Replacements in a minibinder against a Strongyloidea BTB_2 domain-containing protein

A glutamine at the end of a target helix was the most distinctive residue of this site, approached from several sides by the starting binder. The target was a BTB_2 domain-containing protein from Strongyloidea, and the binder was an 83-residue miniprotein with three helices. All structures and binding outcomes here were computed predictions, not measured results.

Target sequence: MSVVMLLIGAGDTVLKLNIGGMSFRIRMTSLFSRTEGERLVCLAQLDHDRRVNASDAFLMDSEEYYFERSSFLFDAIFKYYATGQLHRPLDICPQEFANELTFWKIPDKVMSSCCWRGYNQL

Starting binder: SDFAEAVRLVRLVFKLMMELAESIDNGAPPSVLRDLVRRLEETFEEWKKYSDNPSLIRNVKRKIKDLKGNAAEAIAALEAAAQ

Backbone model:
């Protein structure tokens, strides 16, 4: 068994989020392996009290840090952390997606080339 | 700022952990493995000054301990074979 596989497969903490009513869990390894998205990287390094102050609420029952943002648009951002690839959702306002990228501190240069058509008009 | 430095350092810790794991798997020379261990430990200690998350620090410390053990085994095997 390779050491890389052991490192990736070792017990890993997750950042538990609730975005607009939907639960998301991001492994610390995935979170810290991306070069962008400083808002969540900063959040992950704060203790609980500071995380509560940096989020919109803390949901006691599920132990999730809540942000009143679009869960649908955040799904693309979650996949960026999970896979390293950022794709723009179909049938959405490009400005709304750009606003979410700005909030999550992901520059639009990260977006995959297949998704640039129409987006650069912003 | 302290947040900007914390971000830079945690990303560097994870990059070095991955580089060390890859170097062990690829049979890198003992000098390379020793250098990566040294850089990883130095970066980890510096990062701890900025992180407020004890659970995260504890998890990363455990990963580093495991990697150091794997590196030591690899170094011992390589040096024995060179005799």
């Amino acid at each position: 068994m390779s050491v890389v596989m052991l490192l990736i497969g070792a017990g890993d903490t997750v950042l538990k989020l609730n975005i607009g009513g939907m639960s998301f869990r991001i492994r610390m390894t995935s979170l810290f392996s991306r070069t962008e998205g400083e808002r969540l990287v900063c959040l992950a390094q704060l203790d609980h009290d500071r995380r509560v102050n940096a989020s919109d609420a803390f949901l006691m029952d599920s132990e999730e840090y809540y942000f009143e943002r679009s869960s649908f648009l955040f799904d693309a951002i979650f996949k960026y952390y999970a896979t390293g690839q950022l794709h723009r959702p179909l049938d959405i306002c490009p400005q709304e997606f750009a606003n979410e990228l700005t909030f999550w501190k992901i520059p639009d240069k990260v977006m995959s080339s297949c998704c640039w058509r129409g987006y650069n008009q912003l | 700022s302290d947040f900007a430095e914390a971000v830079r350092l945690v990303r560097l810790v994870f990059k070095l952990m991955m580089e060390l794991a890859e170097s062990i798997d690829n049979g890198a020379p003992p000098s390379v493995l020793r250098d990566l261990v040294r850089r990883l430990e130095e970066t980890f200690e510096e990062w701890k000054k900025y992180s407020d998350n004890p659970s995260l620090i504890r998890n990363v410390k455990r990963k580093i301990k495991d990697l150091k053990g794997n590196a030591a085994e690899a170094i011992a095997a390589l040096e024995a074979a060179a005799q």

Binder helix 1 ran from that glutamine, target Q45, past target F32 to a hydrophobic patch formed by target V3, V4 and L7. Helix 3 lay alongside, and the loop before it met target A44, Q45 and R50. Each trial made replacements in the template, meaning the best binder design up to that point, and was compared with it.

Trial 1. F3R with I24F was strongly disfavored by the calculation. Binder F3 had rested against target C42 and L46, and binder I24, at the other end of helix 1, against target V3. The variant could not be placed reliably. Either a charge on the first nonpolar patch or a bulky ring on the second may have been responsible.

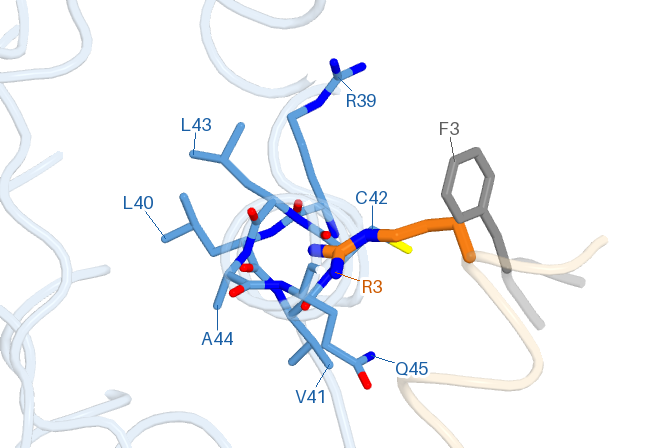
F3R overlaid on the template's pose near target V41, C42 and Q45, with the old side chain gray, the new one orange and target residues blue. Here and below, any dashes link polar atoms that lie close in one sampled model; a bond that most other predictions lack is treated as absent in the text.

Trial 2. F14Y with P30V gave a better predicted binder and became the template. In helix 1, the tyrosine kept the phenylalanine's contacts with target T29 and F32 and also reached M28. Binder F3, A6 and V7 gained packing against target Q45, while binder V10 lost it and R11 lost a hydrogen bond to the target E36 backbone. Position 30 in helix 2 made no steady contact in either form, so the tyrosine was the likelier cause, though it was not tested alone.

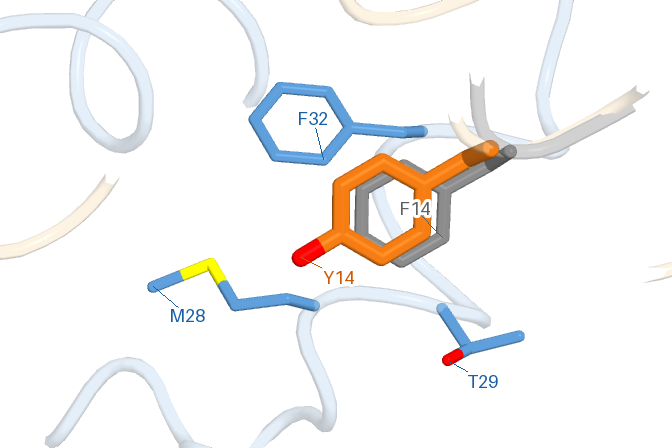
F14Y beside target M28, T29 and F32.

Trial 3. R11I, N53D and N59E came out far behind in the prediction, with no dependable pose. Binder R11 had formed a salt bridge with target E38, hydrogen-bonded to the R34 backbone and lain along F32, T35 and V41. Isoleucine could supply neither polar interaction. Binder N53 had bonded to the backbone of target A44, Q45 and L46, where aspartate would lack its donor group. Binder N59 had only grazed target T13.

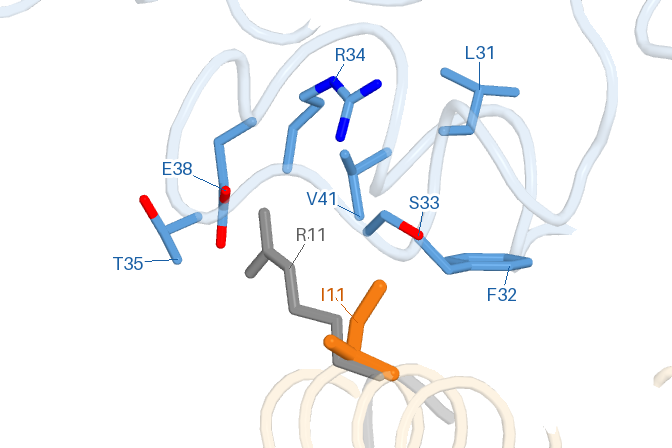
R11I on the template's pose, among target F32, R34, T35, E38 and V41.

Trial 4. R11G with Y14V underperformed badly in silico, and its placement was uncertain. Glycine removed the side chain that had paired with target E38, and valine removed the ring that had covered target M28, T29 and F32. Both also tend to form helices less readily, so helix 1 may have lost stability along with contacts.

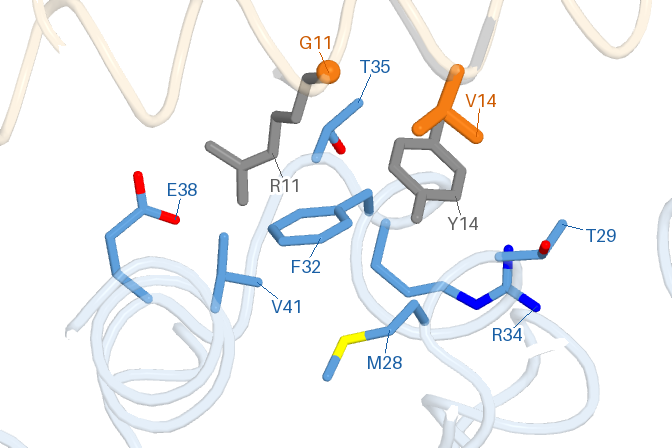
R11G and Y14V on the template's pose, facing target M28, T29, F32 and E38.

Trial 5. A21F, N59R and L67W made a much poorer predicted binder. The small binder A21 had fitted against target V3 and V4. In helix 3, N59 had brushed target T13, and L67 had brushed target V3 and L7. No reliable complex emerged, but two new rings around target V3 plausibly crowded that end.

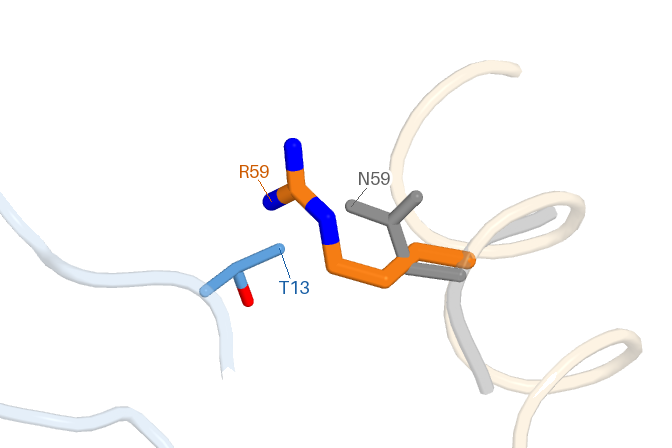
N59R superimposed on the template's pose near target T13.

Trial 6. V7I, S51T and N53M were heavily disfavored by the calculation. Binder V7 had touched target C42 and Q45. In the binder loop, S51 had hydrogen-bonded to target Q45, and N53 to the nearby target backbone. Methionine could not reproduce the amide's bonds, a possible explanation that the uncertain pose left unconfirmed.

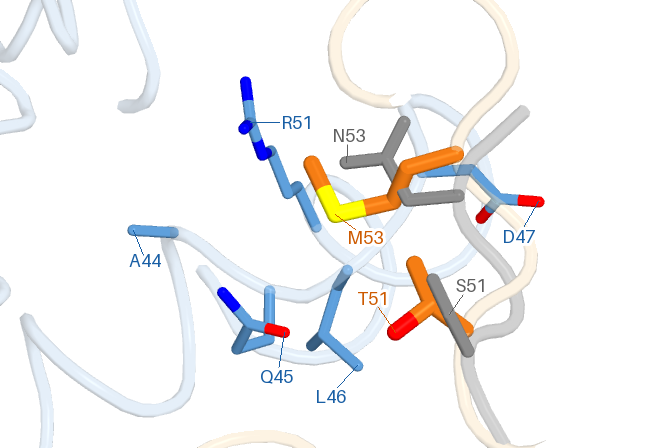
N53M and S51T with target A44, Q45, L46 and D47.

Trial 7. A6L, N53L and L56M fell far behind in the prediction and yielded no trustworthy pose. Binder A6 had sat against target Q45, and binder L56 against target F32 and Q45. Leucine at 6 may have crowded the glutamine, while leucine at 53 offered the target backbone no side-chain hydrogen bonds.

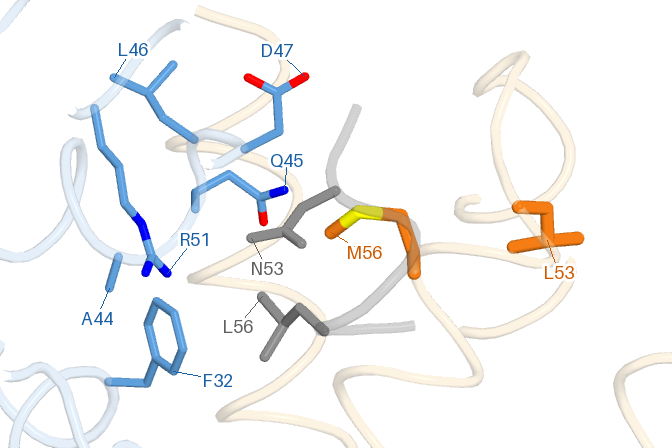
N53L and L56M on the template's pose, near target F32, Q45 and L46.

Trial 8. With V7L, Y14W and D52E, the design was a far poorer predicted binder. Binder W14 kept the tyrosine's partners and added a hydrogen bond to target T29, and binder E52 preserved the salt bridge to target R50. Binder L7 exchanged packing against target C42 and Q45 for V41 and a backbone hydrogen bond to Q45. Binder F3 and A6 also lost their packing against target Q45, and binder M18 lost target V4, suggesting a looser fit along helix 1.

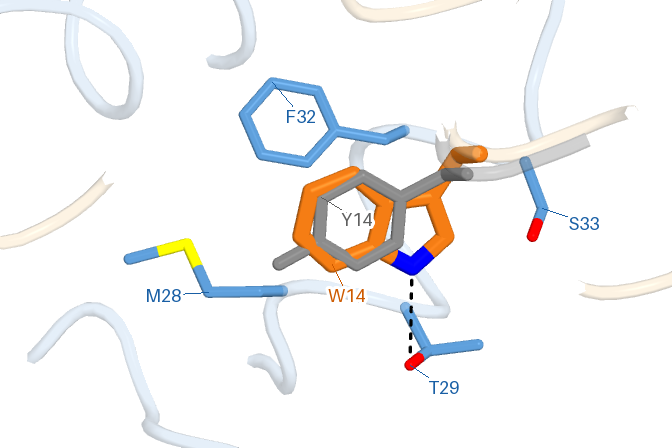
Y14W against target M28, T29, F32 and S33.

Trial 9. F3L, L12E and V13I outperformed the template in silico and were carried forward. Leucine at 3 touched target C42, Q45 and L46 as phenylalanine had, so those contacts did not require a ring. Binder positions 12 and 13 had no steady target contact before or after. Binder V7 gained packing against target V41, and binder W47 against target Q45, perhaps through a small resettling that no single replacement could be credited with.

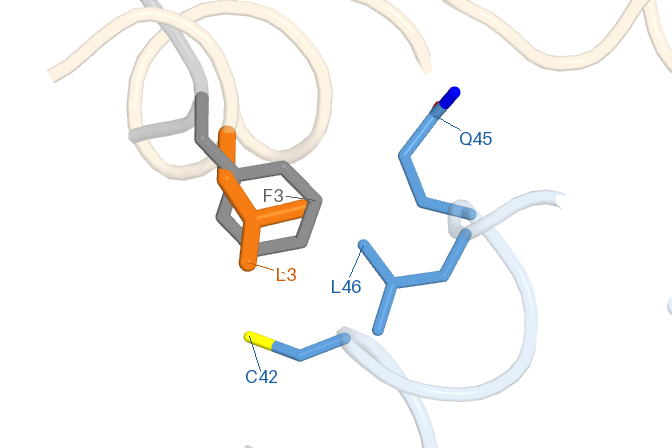
F3L next to target C42, Q45 and L46.

Trial 10. M18L, S31E and K63M came out ahead in the prediction and formed the next template. In helix 3, K63 had made a salt bridge with target D12 and a hydrogen bond to the target L7 backbone, whereas methionine lay against target L7 and G11. Binder L18 kept target L7 and traded V4 for T29. Binder position 31 remained without steady contact. Nonpolar cover around target L7 may have outweighed the lost polar bonds, although the replacements were not separated.

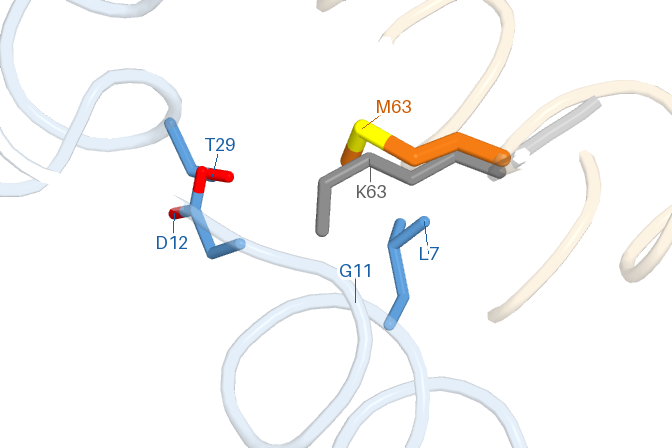
K63M with target L7, G11 and D12.

Trial 11. A6P, R62M and L67F were disfavored by a wide margin in the calculation, which found no reliable pose. Proline could have distorted helix 1 where A6 had met target Q45. Methionine lacked the group through which binder R62 had bonded to the target G11 backbone, and phenylalanine enlarged a side chain already touching target L7.

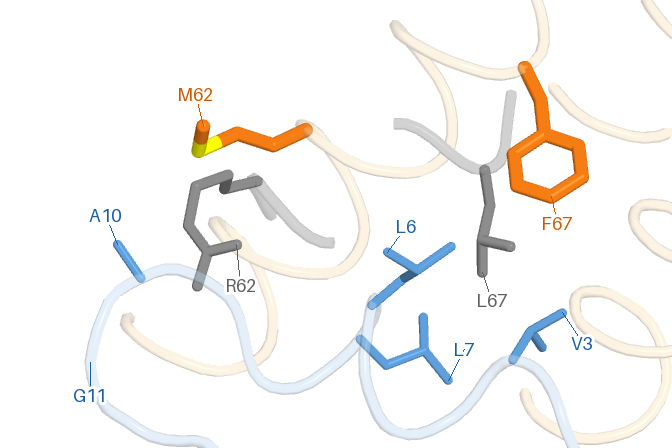
R62M and L67F near target V3, L7 and G11.

Trial 12. N53A with L56M greatly underperformed in silico. Binder A53 still touched target L46 and D47, but the asparagine's hydrogen bonds to the target Q45 and L46 backbone were gone. Binder M56 kept target F32 and lost Q45. That glutamine also lost binder A6 and its bond to S51, although it gained binder V10. The network around target Q45 appeared to have loosened, through either replacement or both.

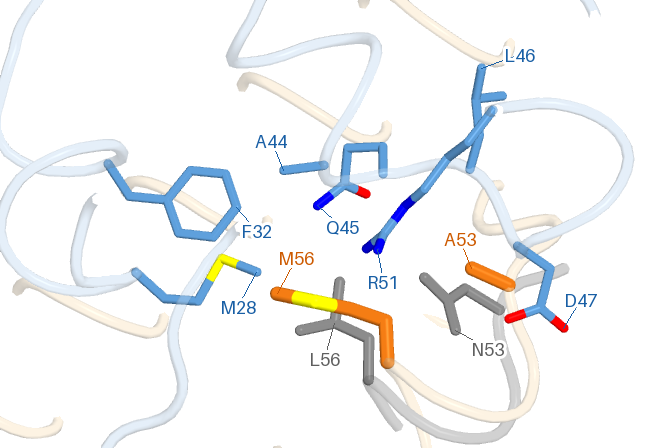
N53A and L56M beside target F32, Q45, L46 and D47.

Trial 13. L3F, V10A and D52W produced a much poorer predicted binder that could not be positioned with confidence. Phenylalanine at 3 had been accommodated earlier, making the other replacements likelier causes. Alanine shortened a side chain that had reached target F32, and tryptophan removed the binder loop's negative charge opposite target R50.

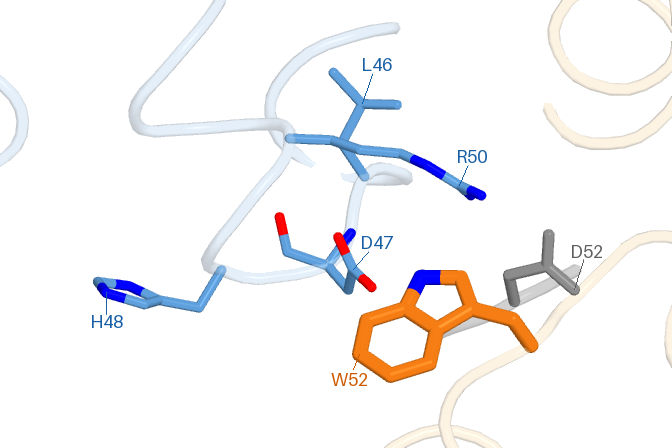
D52W overlaid on the template's pose by target D47, H48 and R50.

Trial 14. I24V, D52S and L56W finished far behind in the prediction, without a settled pose. Valine offered less surface to target V3, and serine could not form a salt bridge with target R50. Tryptophan may also have been too large for the space that binder L56 had filled between target F32 and Q45.

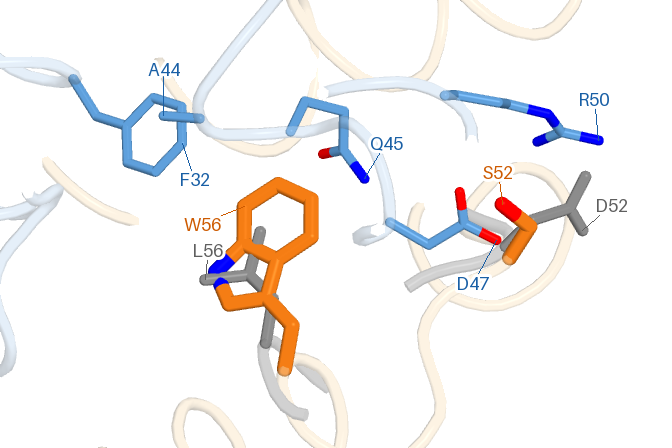
L56W and D52S on the template's pose, with target F32, Q45 and R50.

Trial 15. For N53L with N59T, the calculation strongly disfavored the variant and left its placement unresolved. Binder N59 had scarcely reached target T13, whereas binder N53 had hydrogen-bonded to the backbone of target Q45 and L46. Leucine approximated asparagine's size without its polarity, so the missing amide was the more plausible cause.

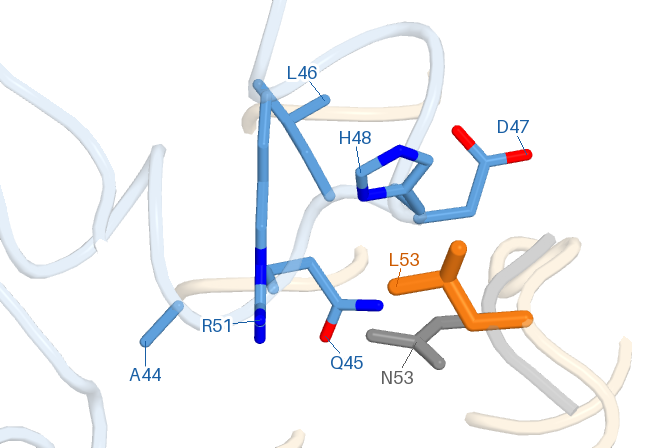
N53L on the template's pose, alongside target Q45, L46 and D47.

Trial 16. A6K, E22M and L56F underperformed severely in silico. Binder A6 and L56 had both bordered target Q45, with L56 also touching target F32, and binder E22 had leaned on target V4. No dependable new contacts were available, but a long lysine and a rigid ring may have overfilled the glutamine's surroundings.

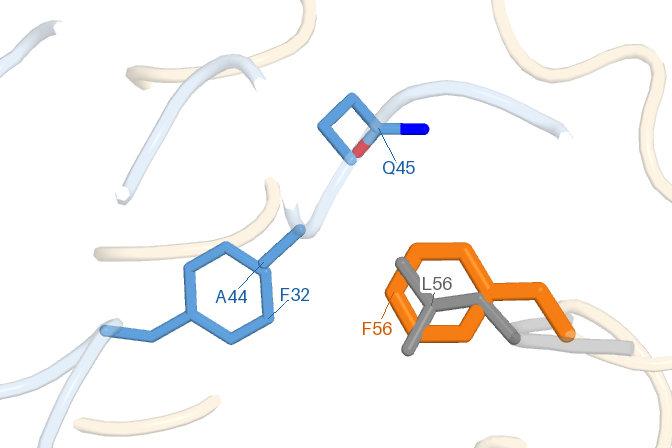
L56F superimposed on the template's pose near target F32, A44 and Q45.

Trial 17. The variant carrying L3E, M17N and L56F was a far poorer predicted binder, with no credible pose. Binder L3 had covered target C42, Q45 and L46, and binder M17 had covered target L7. Polar side chains probably suited these largely nonpolar surfaces poorly, and the ring at 56 may again have added crowding.

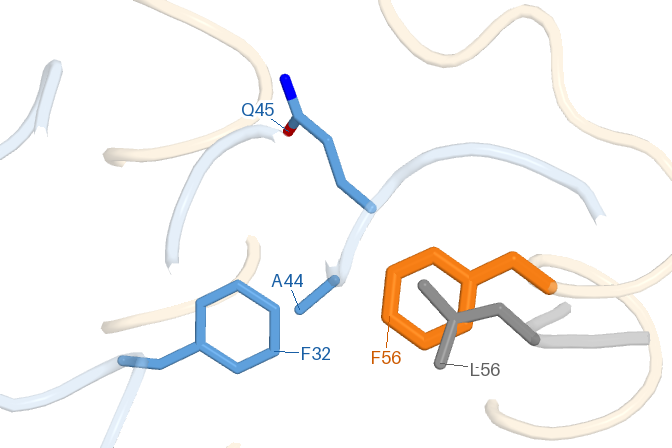
L56F with target F32, A44 and Q45.

Trial 18. L3N, A21E and N59L came out a long way behind in the prediction, and no pose was reliable. Asparagine put an amide where leucine had met target C42 and L46, and glutamate put bulk and charge where alanine had met target V3 and V4. Either seemed costlier than altering binder N59's marginal contact with target T13.

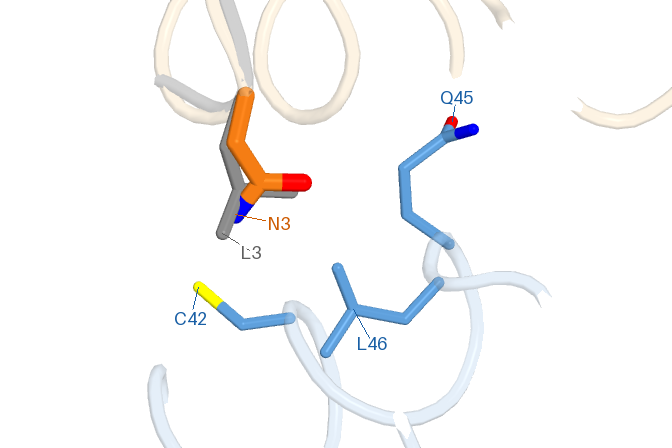
L3N on the template's pose, facing target C42, Q45 and L46.

Trial 19. V7I, D52E and L67M were sharply disfavored by the calculation. Binder E52 retained the salt bridge to target R50 but not the packing, and binder M67 kept target L7 and added V3. Binder I7 held target V41 and C42 but lost Q45. That glutamine also lost packing from binder A6 and W47 and its bond to binder S51. New contacts from binder V10 to target Q45 and binder L18 to target V4 apparently did not compensate.

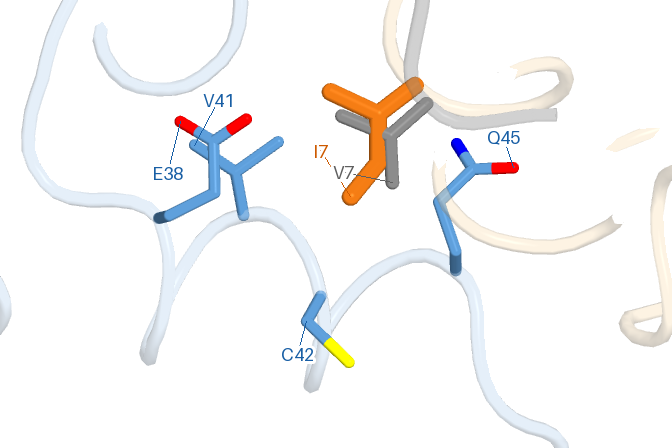
V7I among target E38, V41, C42 and Q45.

The best design overall came from trial 10 and was a far better predicted binder than the start, with a confidently modelled interface. It carried F3L, L12E, V13I, F14Y, M18L, P30V, S31E and K63M.

Final binder: SDLAEAVRLVREIYKLMLELAESIDNGAPVEVLRDLVRRLEETFEEWKKYSDNPSLIRNVKRMIKDLKGNAAEAIAALEAAAQ

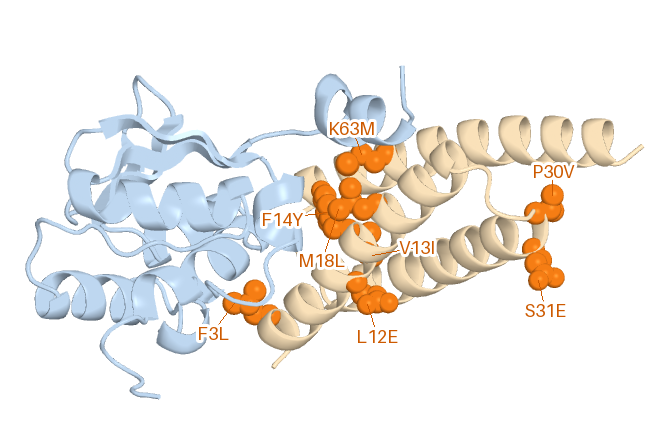
The final complex, with the target pale blue, the binder pale orange and side chains that differ from the start as orange spheres.

The predictions favored a close fit around target Q45, although every trial combined replacements and so each positional preference remained an inference. That fit used binder L3, a small A6, V7 and L56 for packing, with W47 and S51 hydrogen-bonding to the glutamine. Beside them, binder N53 bonded to the target backbone and binder D52 paired with target R50. In the middle of the site, the favored design placed V10 and Y14 against target F32 and kept R11 opposite target E38. Over target V3, V4 and L7 it set nonpolar M17, L18, A21, I24, M63 and L67, with binder D25 bonding to the target backbone.

The predictions disfavored combinations that removed binder R11 or the N53 amide, put polar side chains at 3, 17 or 21, enlarged the alanines at 6 or 21, or replaced L56. Even conservative replacements at 7 and 52 appeared only in much poorer predicted binders, and contacts gained elsewhere did not rescue designs that loosened their hold on target Q45.